Mutating a minibinder against a Flavobacteriaceae endonuclease

The starting design is an 84-residue minibinder that lays several strands and a loop against an endonuclease from Flavobacteriaceae.

Target: MKTSYTYIISNKYRTTFYTGVTSNLSKRITEHQNGIGSEFTKKYNLKDLVYYEEFTDINQAIAREKQIKNWKKKWKLNLIKEKNPFLTTLQIM

Starting design: MKKKFLVVLRKDPDQKDKYEIHAVDADEPDEEAIPLIAPELIYEEDVIEKVEKILKKRGLKILSYEKEKLGELIIYDIVAEEIN

The predicted pose of the binder on its target:
């Protein structure tokens, strides 16, 4: 059984967002926290997990990521607030 | 035309009544997002004046704003327009 995730990380001010896809959310978030990632996530210090969605089909996760990444910042904030209303850093195991 | 900015204050854990301020163009894609100001410590009462100065240098004035407090964050949704 394969699980895929679409996730959003942010800076401590929640003013800049990165949307990604992974099959191992815990490992991927640890990499971001250690400064491992794209030039964009390193440049803007994006380390805090604020949102994720789980899928059993990686193609659904990829499609969702492509949809979200082009949204305006306010739309991303509204999505995040539906499940994470105080924009806290989410913990994963 | 109208331009939108996102200004966020994060409460400083060490300095009473001070916040770190960060501002970005709300309409730019995240891959092209450039901060309007470097983070600095500020009192909440000084935020609008600070943002007005920055926007004026860019030929903009504030039309309206909405403020929302979310835990340690205060979020300002600012609408601005070109002067003239």
């Amino acid at each position: 059984m394969k699980t895929s995730y679409t996730y959003i990380i942010s800076n401590k001010y929640r003013t800049t967002f990165y949307t990604g896809v992974t099959s191992n959310l815990s490992k991927r978030i640890t990499e971001h926290q250690n400064g491992i990632g794209s030039e964009f996530t390193k440049k803007y210090n994006l380390k805090d997990l604020v949102y994720y969605e789980e899928f059993t089909d990686i193609n659904q996760a990829i499609a969702r990521e492509k949809q979200i990444k082009n949204w305006k910042k306010k739309w991303k904030l509204n999505l995040i607030k539906e499940k994470n209303p105080f924009l806290t850093t989410l913990q994963i195991m | 035309m109208k331009k939108k900015f996102l200004v966020v204050l994060r409460k400083d854990p060490d300095q009473k009544d001070k916040y770190e301020i960060h501002a970005v163009d709300a309409d730019e894609p995240d891959e092209e997002a450039i901060p309007l100001i470097a983070p600095e410590l500020i009192y909440e009462e000084d935020v609008i004046e600070k943002v007005e100065k920055i926007l004026k240098k860019r030929g903009l004035k504030i039309l309206s704003y909405e403020k929302e407090k979310l835990g340690e964050l205060i979020i300002y949704d600012i609408v601005a327009e070109e002067i003239n």

The binder's Leu6, Val8, His22 and Val24 gather around target Thr15, while its Leu70 and Leu73 rest against target Leu87. Its acidic Glu20, Asp30, Glu68 and Asp77 form salt bridges with target lysines. All structures and binding changes here are computed, and none has been confirmed by measurement.

Step 1. What does I34L+E68D do to predicted binding?

Result: Decline. Binder Glu68 pairs with target Lys81, whereas loop residue Ile34 has no lasting contact. A shorter aspartate may struggle to reach that lysine, but the variant cannot be placed reliably and neither mutation is tested alone. Both are dropped.

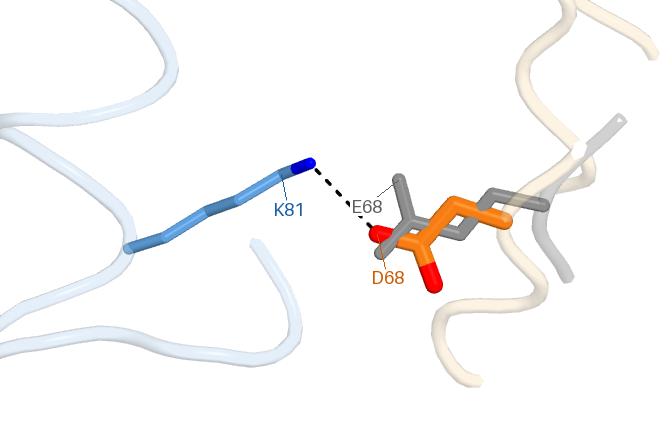
E68D beside target Lys81, with the old side chain gray, the new one orange and the target's residues blue. Dashes in these pictures mark polar contacts in a single prediction; some don't hold up in repeat predictions, and the text doesn't count them.

Step 2. How does A33S compare with the best design so far in predicted affinity?

Result: It comes out ahead. Binder Ala33 only grazes target Tyr44 and Lys73. Serine hydrogen-bonds to Lys73 and makes a backbone hydrogen bond with Tyr44, while binder Val8 gains contact with target Tyr13. A small polar side chain probably helps seat this loop. A33S is kept.

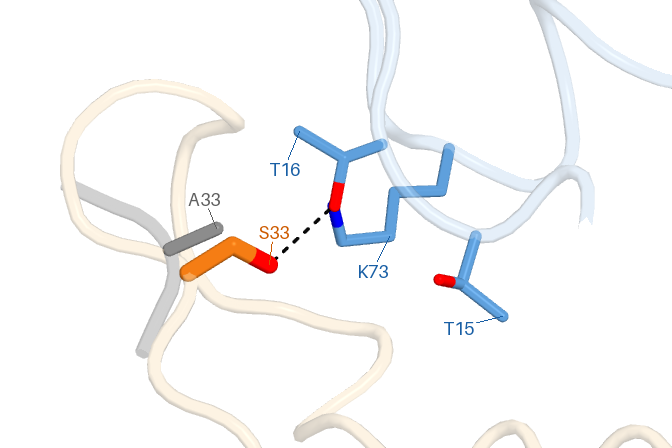
A33S with target Thr15, Thr16 and Lys73.

Step 3. Imagine adding I37L+L73Y. How would affinity compare?

Result: Higher predicted affinity. Binder Tyr73 keeps leucine's contacts with target Arg14 and Leu87, adds Tyr13, and hydrogen-bonds to Arg14 and the backbone of Lys12. Smaller packing contacts shift elsewhere. Binder position 37 has no steady contact either way, so tyrosine's ring and hydroxyl are the likelier explanation, though untested alone. Both mutations carry forward.

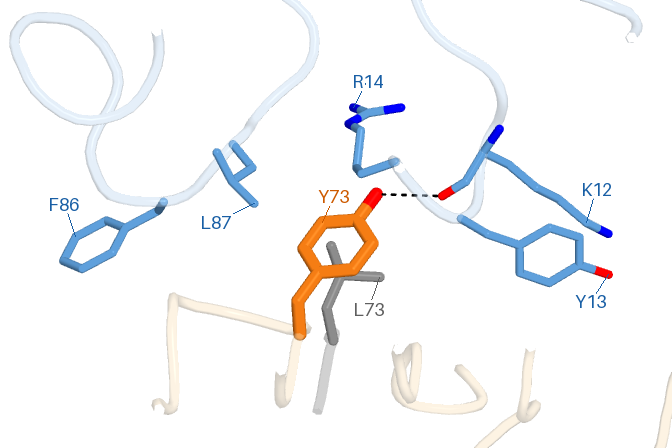
L73Y with target Lys12, Tyr13, Arg14 and Leu87.

Step 4. Following V8A+E28V, how does the binder fare?

Result: It is predicted to bind better. Binder Ala8 only brushes target Thr15, where valine packed, while Val28 makes a backbone hydrogen bond with target Lys73, which glutamate hardly reached. Nearby, binder Asp30 trades its Lys73 salt bridge for packing, and Ser33 gains target Thr16 but loses its bond to Tyr44. Binder Tyr73 also loses its hydrogen bond to target Arg14. These mixed changes single out neither mutation, and both are kept.

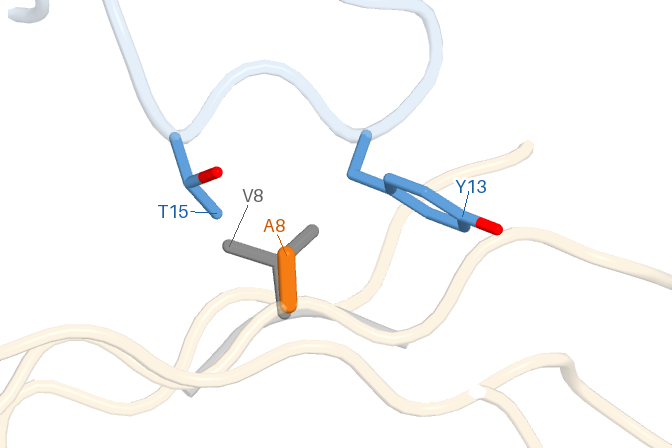
V8A with target Tyr13 and Thr15.

Step 5. Briefly, what is the predicted effect of D30W+G71M?

Result: A steep decline. Binder Asp30 nestles among target Thr16, Phe17, Phe40 and Lys73, hydrogen-bonding to the Phe17 backbone and pairing with Lys76. Tryptophan removes the charge and may be too bulky. Binder Gly71 skims target Phe86, and replacing it could strain its loop. The variant has no dependable pose and is discarded.

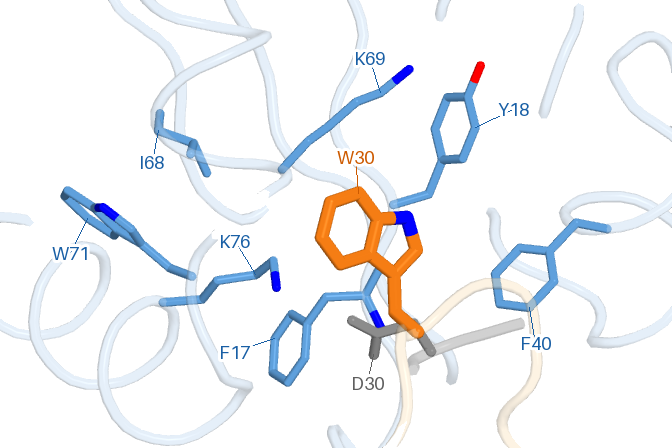
D30W with target Phe17, Phe40, Trp71 and Lys76.

Step 6. How does K4E+V47A measure up to the best design so far?

Result: A close match in predicted affinity. Binder positions 4, on a strand, and 47, on a helix, make no steady target contact before or after, which probably explains why even a charge reversal matters little. Neither is kept.

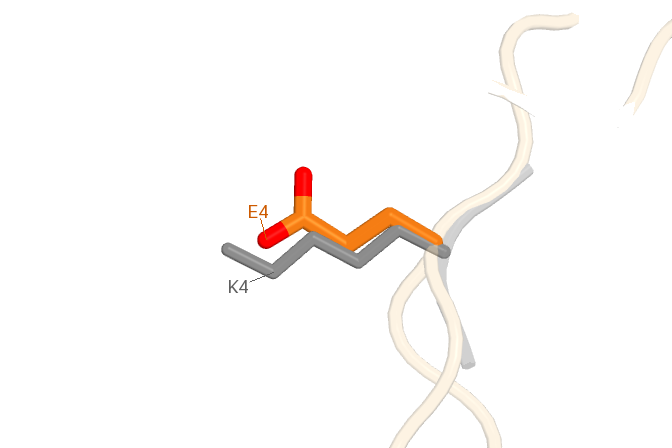
K4E, with no target residue close enough to draw.

Step 7. Suppose the only difference is D30Y+G71N. What happens to affinity?

Result: It is predicted to be much lower. As in step 5, an aromatic ring replaces the binder aspartate that holds target Phe17 and Lys76, and a flexible glycine goes too. With no trustworthy pose, either could be responsible. Both are dropped.

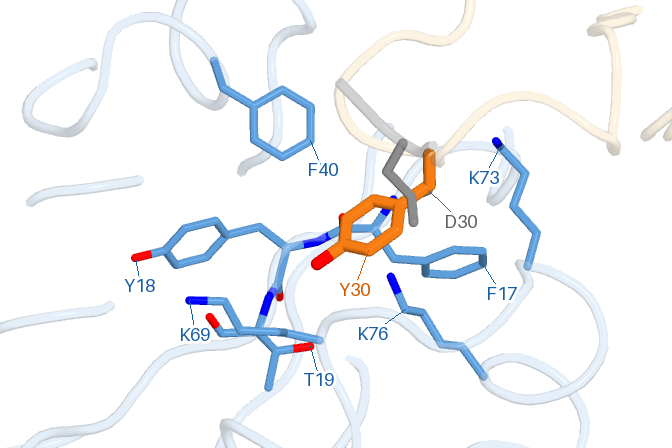
D30Y laid onto the earlier design's pose, with target Phe17, Phe40, Lys73 and Lys76.

Step 8. After H22F, how well does the design bind?

Result: Worse, by prediction. Binder Phe22 still lies against target Tyr13 and Thr15 but cannot make histidine's hydrogen bond to Thr15. That bond appears to matter, and a new contact between binder Pro39 and target Tyr13 does not compensate. His22 stays.

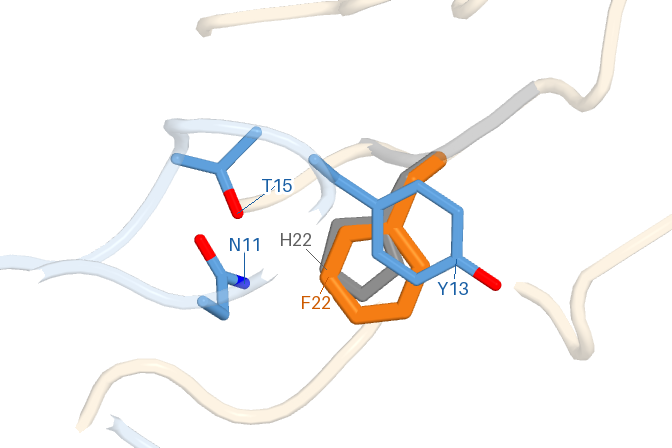
H22F with target Asn11, Tyr13 and Thr15.

Step 9. In short, what is expected of E20K+V28P?

Result: A large decline in predicted binding. Binder Glu20 pairs with target Lys12 and leans on Tyr13, so lysine would bring like charges together. Proline could distort the loop where binder Val28 makes its backbone bond with target Lys73. No reliable pose is available to check either idea, and the pair is discarded.

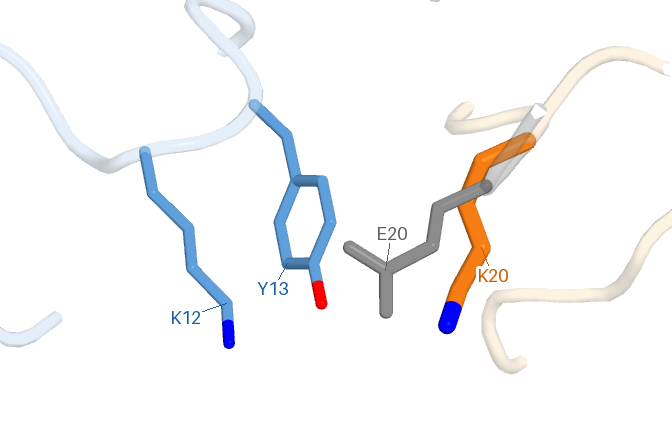
E20K with target Lys12 and Tyr13.

Step 10. Where does A8I+R10H stand against the best design so far?

Result: Its predicted affinity falls far short. Binder Ile8 regains packing on target Thr15, and His10 touches Tyr13 as well as arginine's partner, Lys12. However, binder Leu6 loses its contact with Thr15, His22 its hydrogen bond to Thr15, and Glu20 its salt bridge with Lys12. The new side chains may unsettle more valuable neighbours. Neither is kept.

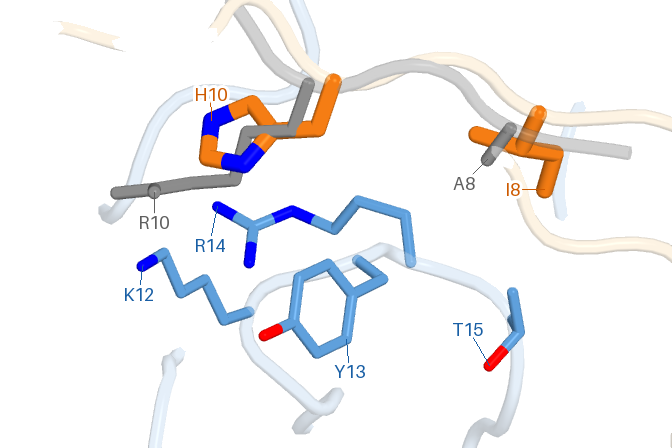
A8I+R10H with target Lys12, Tyr13, Arg14 and Thr15.

Step 11. Picture the binder with E31D+L70V. How would affinity change?

Result: Much lower predicted affinity. Binder Asp31 retains glutamate's contacts with target Phe40 and Tyr44. Binder Val70 keeps target Leu87 but touches Phe86 in place of Lys81. Losing leucine's reach may hurt, though the contacts do not readily explain so large a drop. Both are dropped.

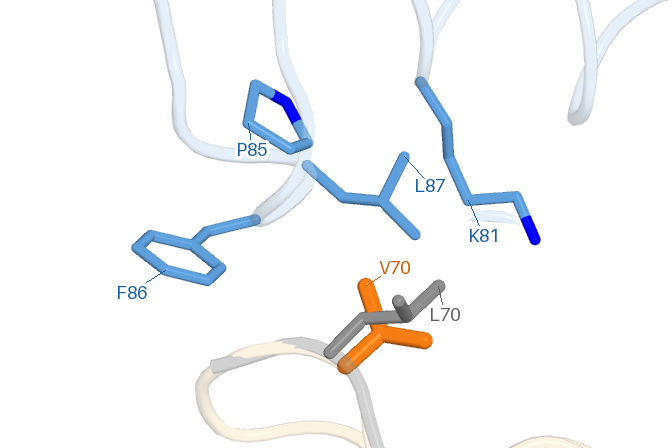
L70V with target Lys81, Pro85, Phe86 and Leu87.

Step 12. Following E20K+D30Q, how does binding compare?

Result: It is predicted to be far worse. The binder gives up the acids that pair with target Lys12 and Lys76, and no convincing pose emerges. Poorer charge matching is a plausible cause, with each mutation's share unknown. Neither carries forward.

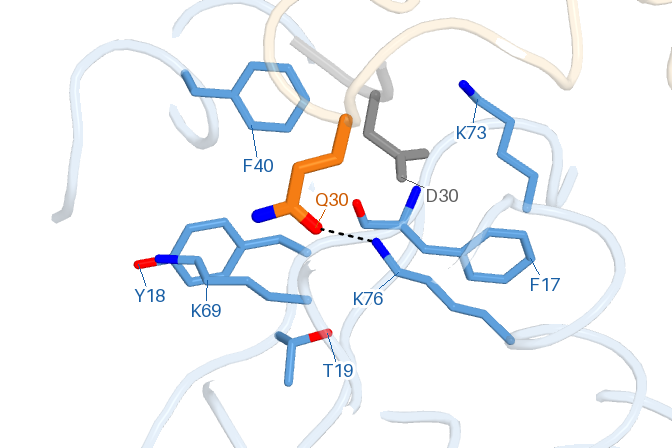
D30Q with target Phe17, Phe40, Lys73 and Lys76.

Step 13. What is the predicted effect of Y76F on binding?

Result: Negligible. Neither ring at binder position 76 steadily touches the target, so the hydroxyl seems dispensable. Binder Ile75 gains contact with target Leu87 without evident benefit. Tyr76 stays in the binder.

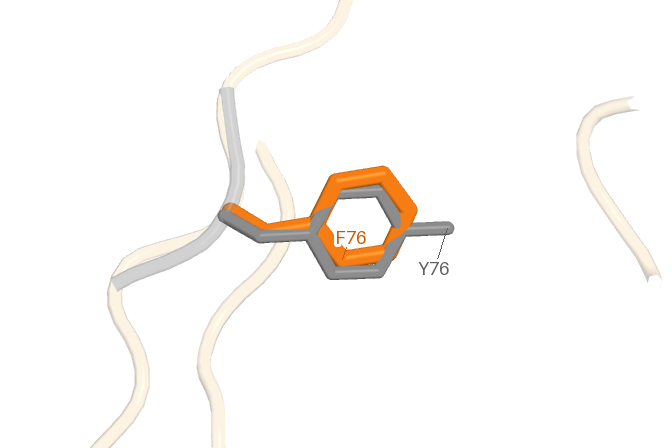
Y76F, with no target residue near enough to show.

Step 14. How does D25E+V28I compare with the best design so far?

Result: About level in predicted affinity. Binder position 25 only grazes target Lys73 with either acid. Binder Ile28 loses valine's backbone bond to that lysine, while Asp30 switches from packing against it to a salt bridge, perhaps offsetting the loss. The pair is not kept.

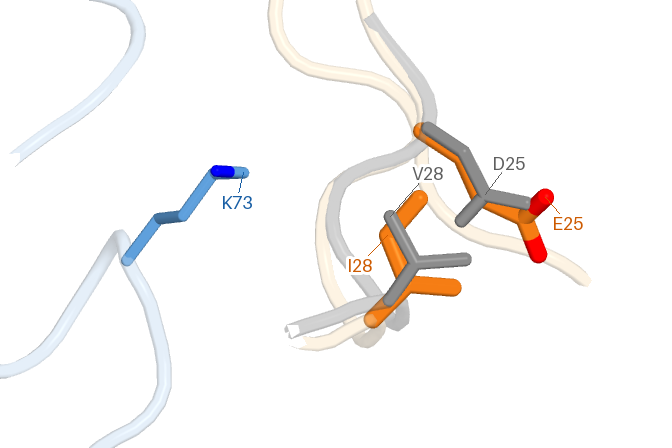
D25E+V28I with target Lys73.

Step 15. Imagine a version carrying H22Y+S33F. Where would its affinity land?

Result: Far lower, by prediction. Binder His22 and Ser33 hydrogen-bond to target Thr15 and Lys73 respectively. Larger rings could break those bonds and crowd the spot where serine meets target Thr16, although the variant's placement is too uncertain to tell. Both are discarded.

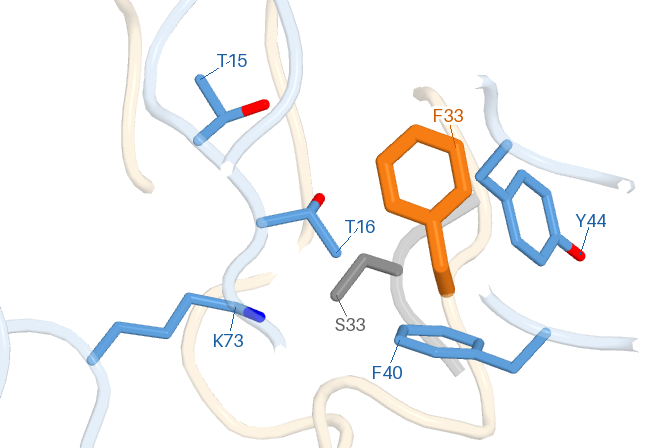
S33F with target Thr16, Phe40, Tyr44 and Lys73.

Step 16. After D25E+D30N, how does the binder fare?

Result: It is predicted to bind far worse. Binder Asn30 touches target Phe40 and hydrogen-bonds to Lys73, but lacks aspartate's bonds to Phe17 and Lys76. Binder Leu6 and Val28 also lose their hold on Lys73. Binder Glu25 remains peripheral and was tolerated in step 14. Since asparagine is nearly aspartate's size, the missing charge is the likely cause. Neither mutation is kept.

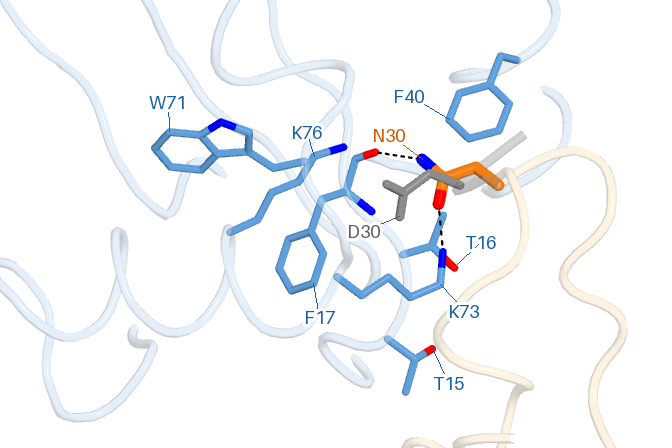
D30N with target Phe17, Phe40, Lys73 and Lys76.

The best design overall comes from step 4. It carries V8A+E28V+A33S+I37L+L73Y and is predicted to bind far better than the start, with a confidently modelled interface.

Final design: MKKKFLVALRKDPDQKDKYEIHAVDADVPDEESIPLLAPELIYEEDVIEKVEKILKKRGLKILSYEKEKLGEYIIYDIVAEEIN

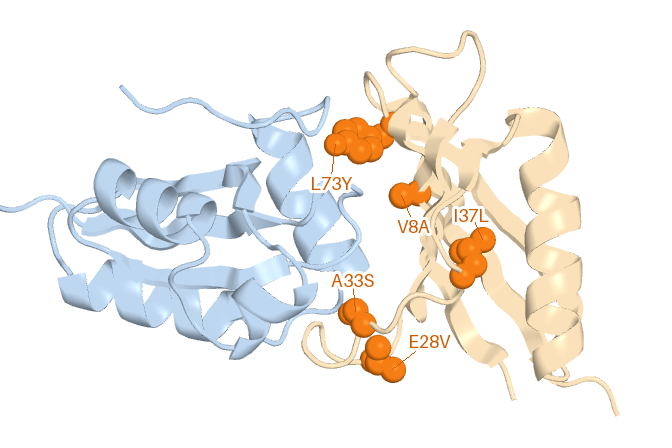
The final complex, with the target pale blue, the binder pale orange and side chains that differ from the start as orange spheres.

The predictions favor a binder that meets this target's lysines with acids: Asp30 for Lys76, Glu20 for Lys12, Glu68 for Lys81 and the untested Asp77 for Lys74. They also favor side chains that both pack and hydrogen-bond: His22 at target Thr15, a small Ser33 at target Thr16 and Lys73, and Tyr73 along target Lys12 to Arg14. Binder Leu6, Val24 and Leu70 supply hydrophobic packing, while Val28 and Glu31 add backbone hydrogen bonds.

The predictions argue against removing the hydrogen bond at binder position 22. With less certainty, because these mutations came in pairs, they also disfavor replacing Asp30, putting a positive charge at 20, adding bulk at 8 or 33, and shortening the side chains at 68 or 70.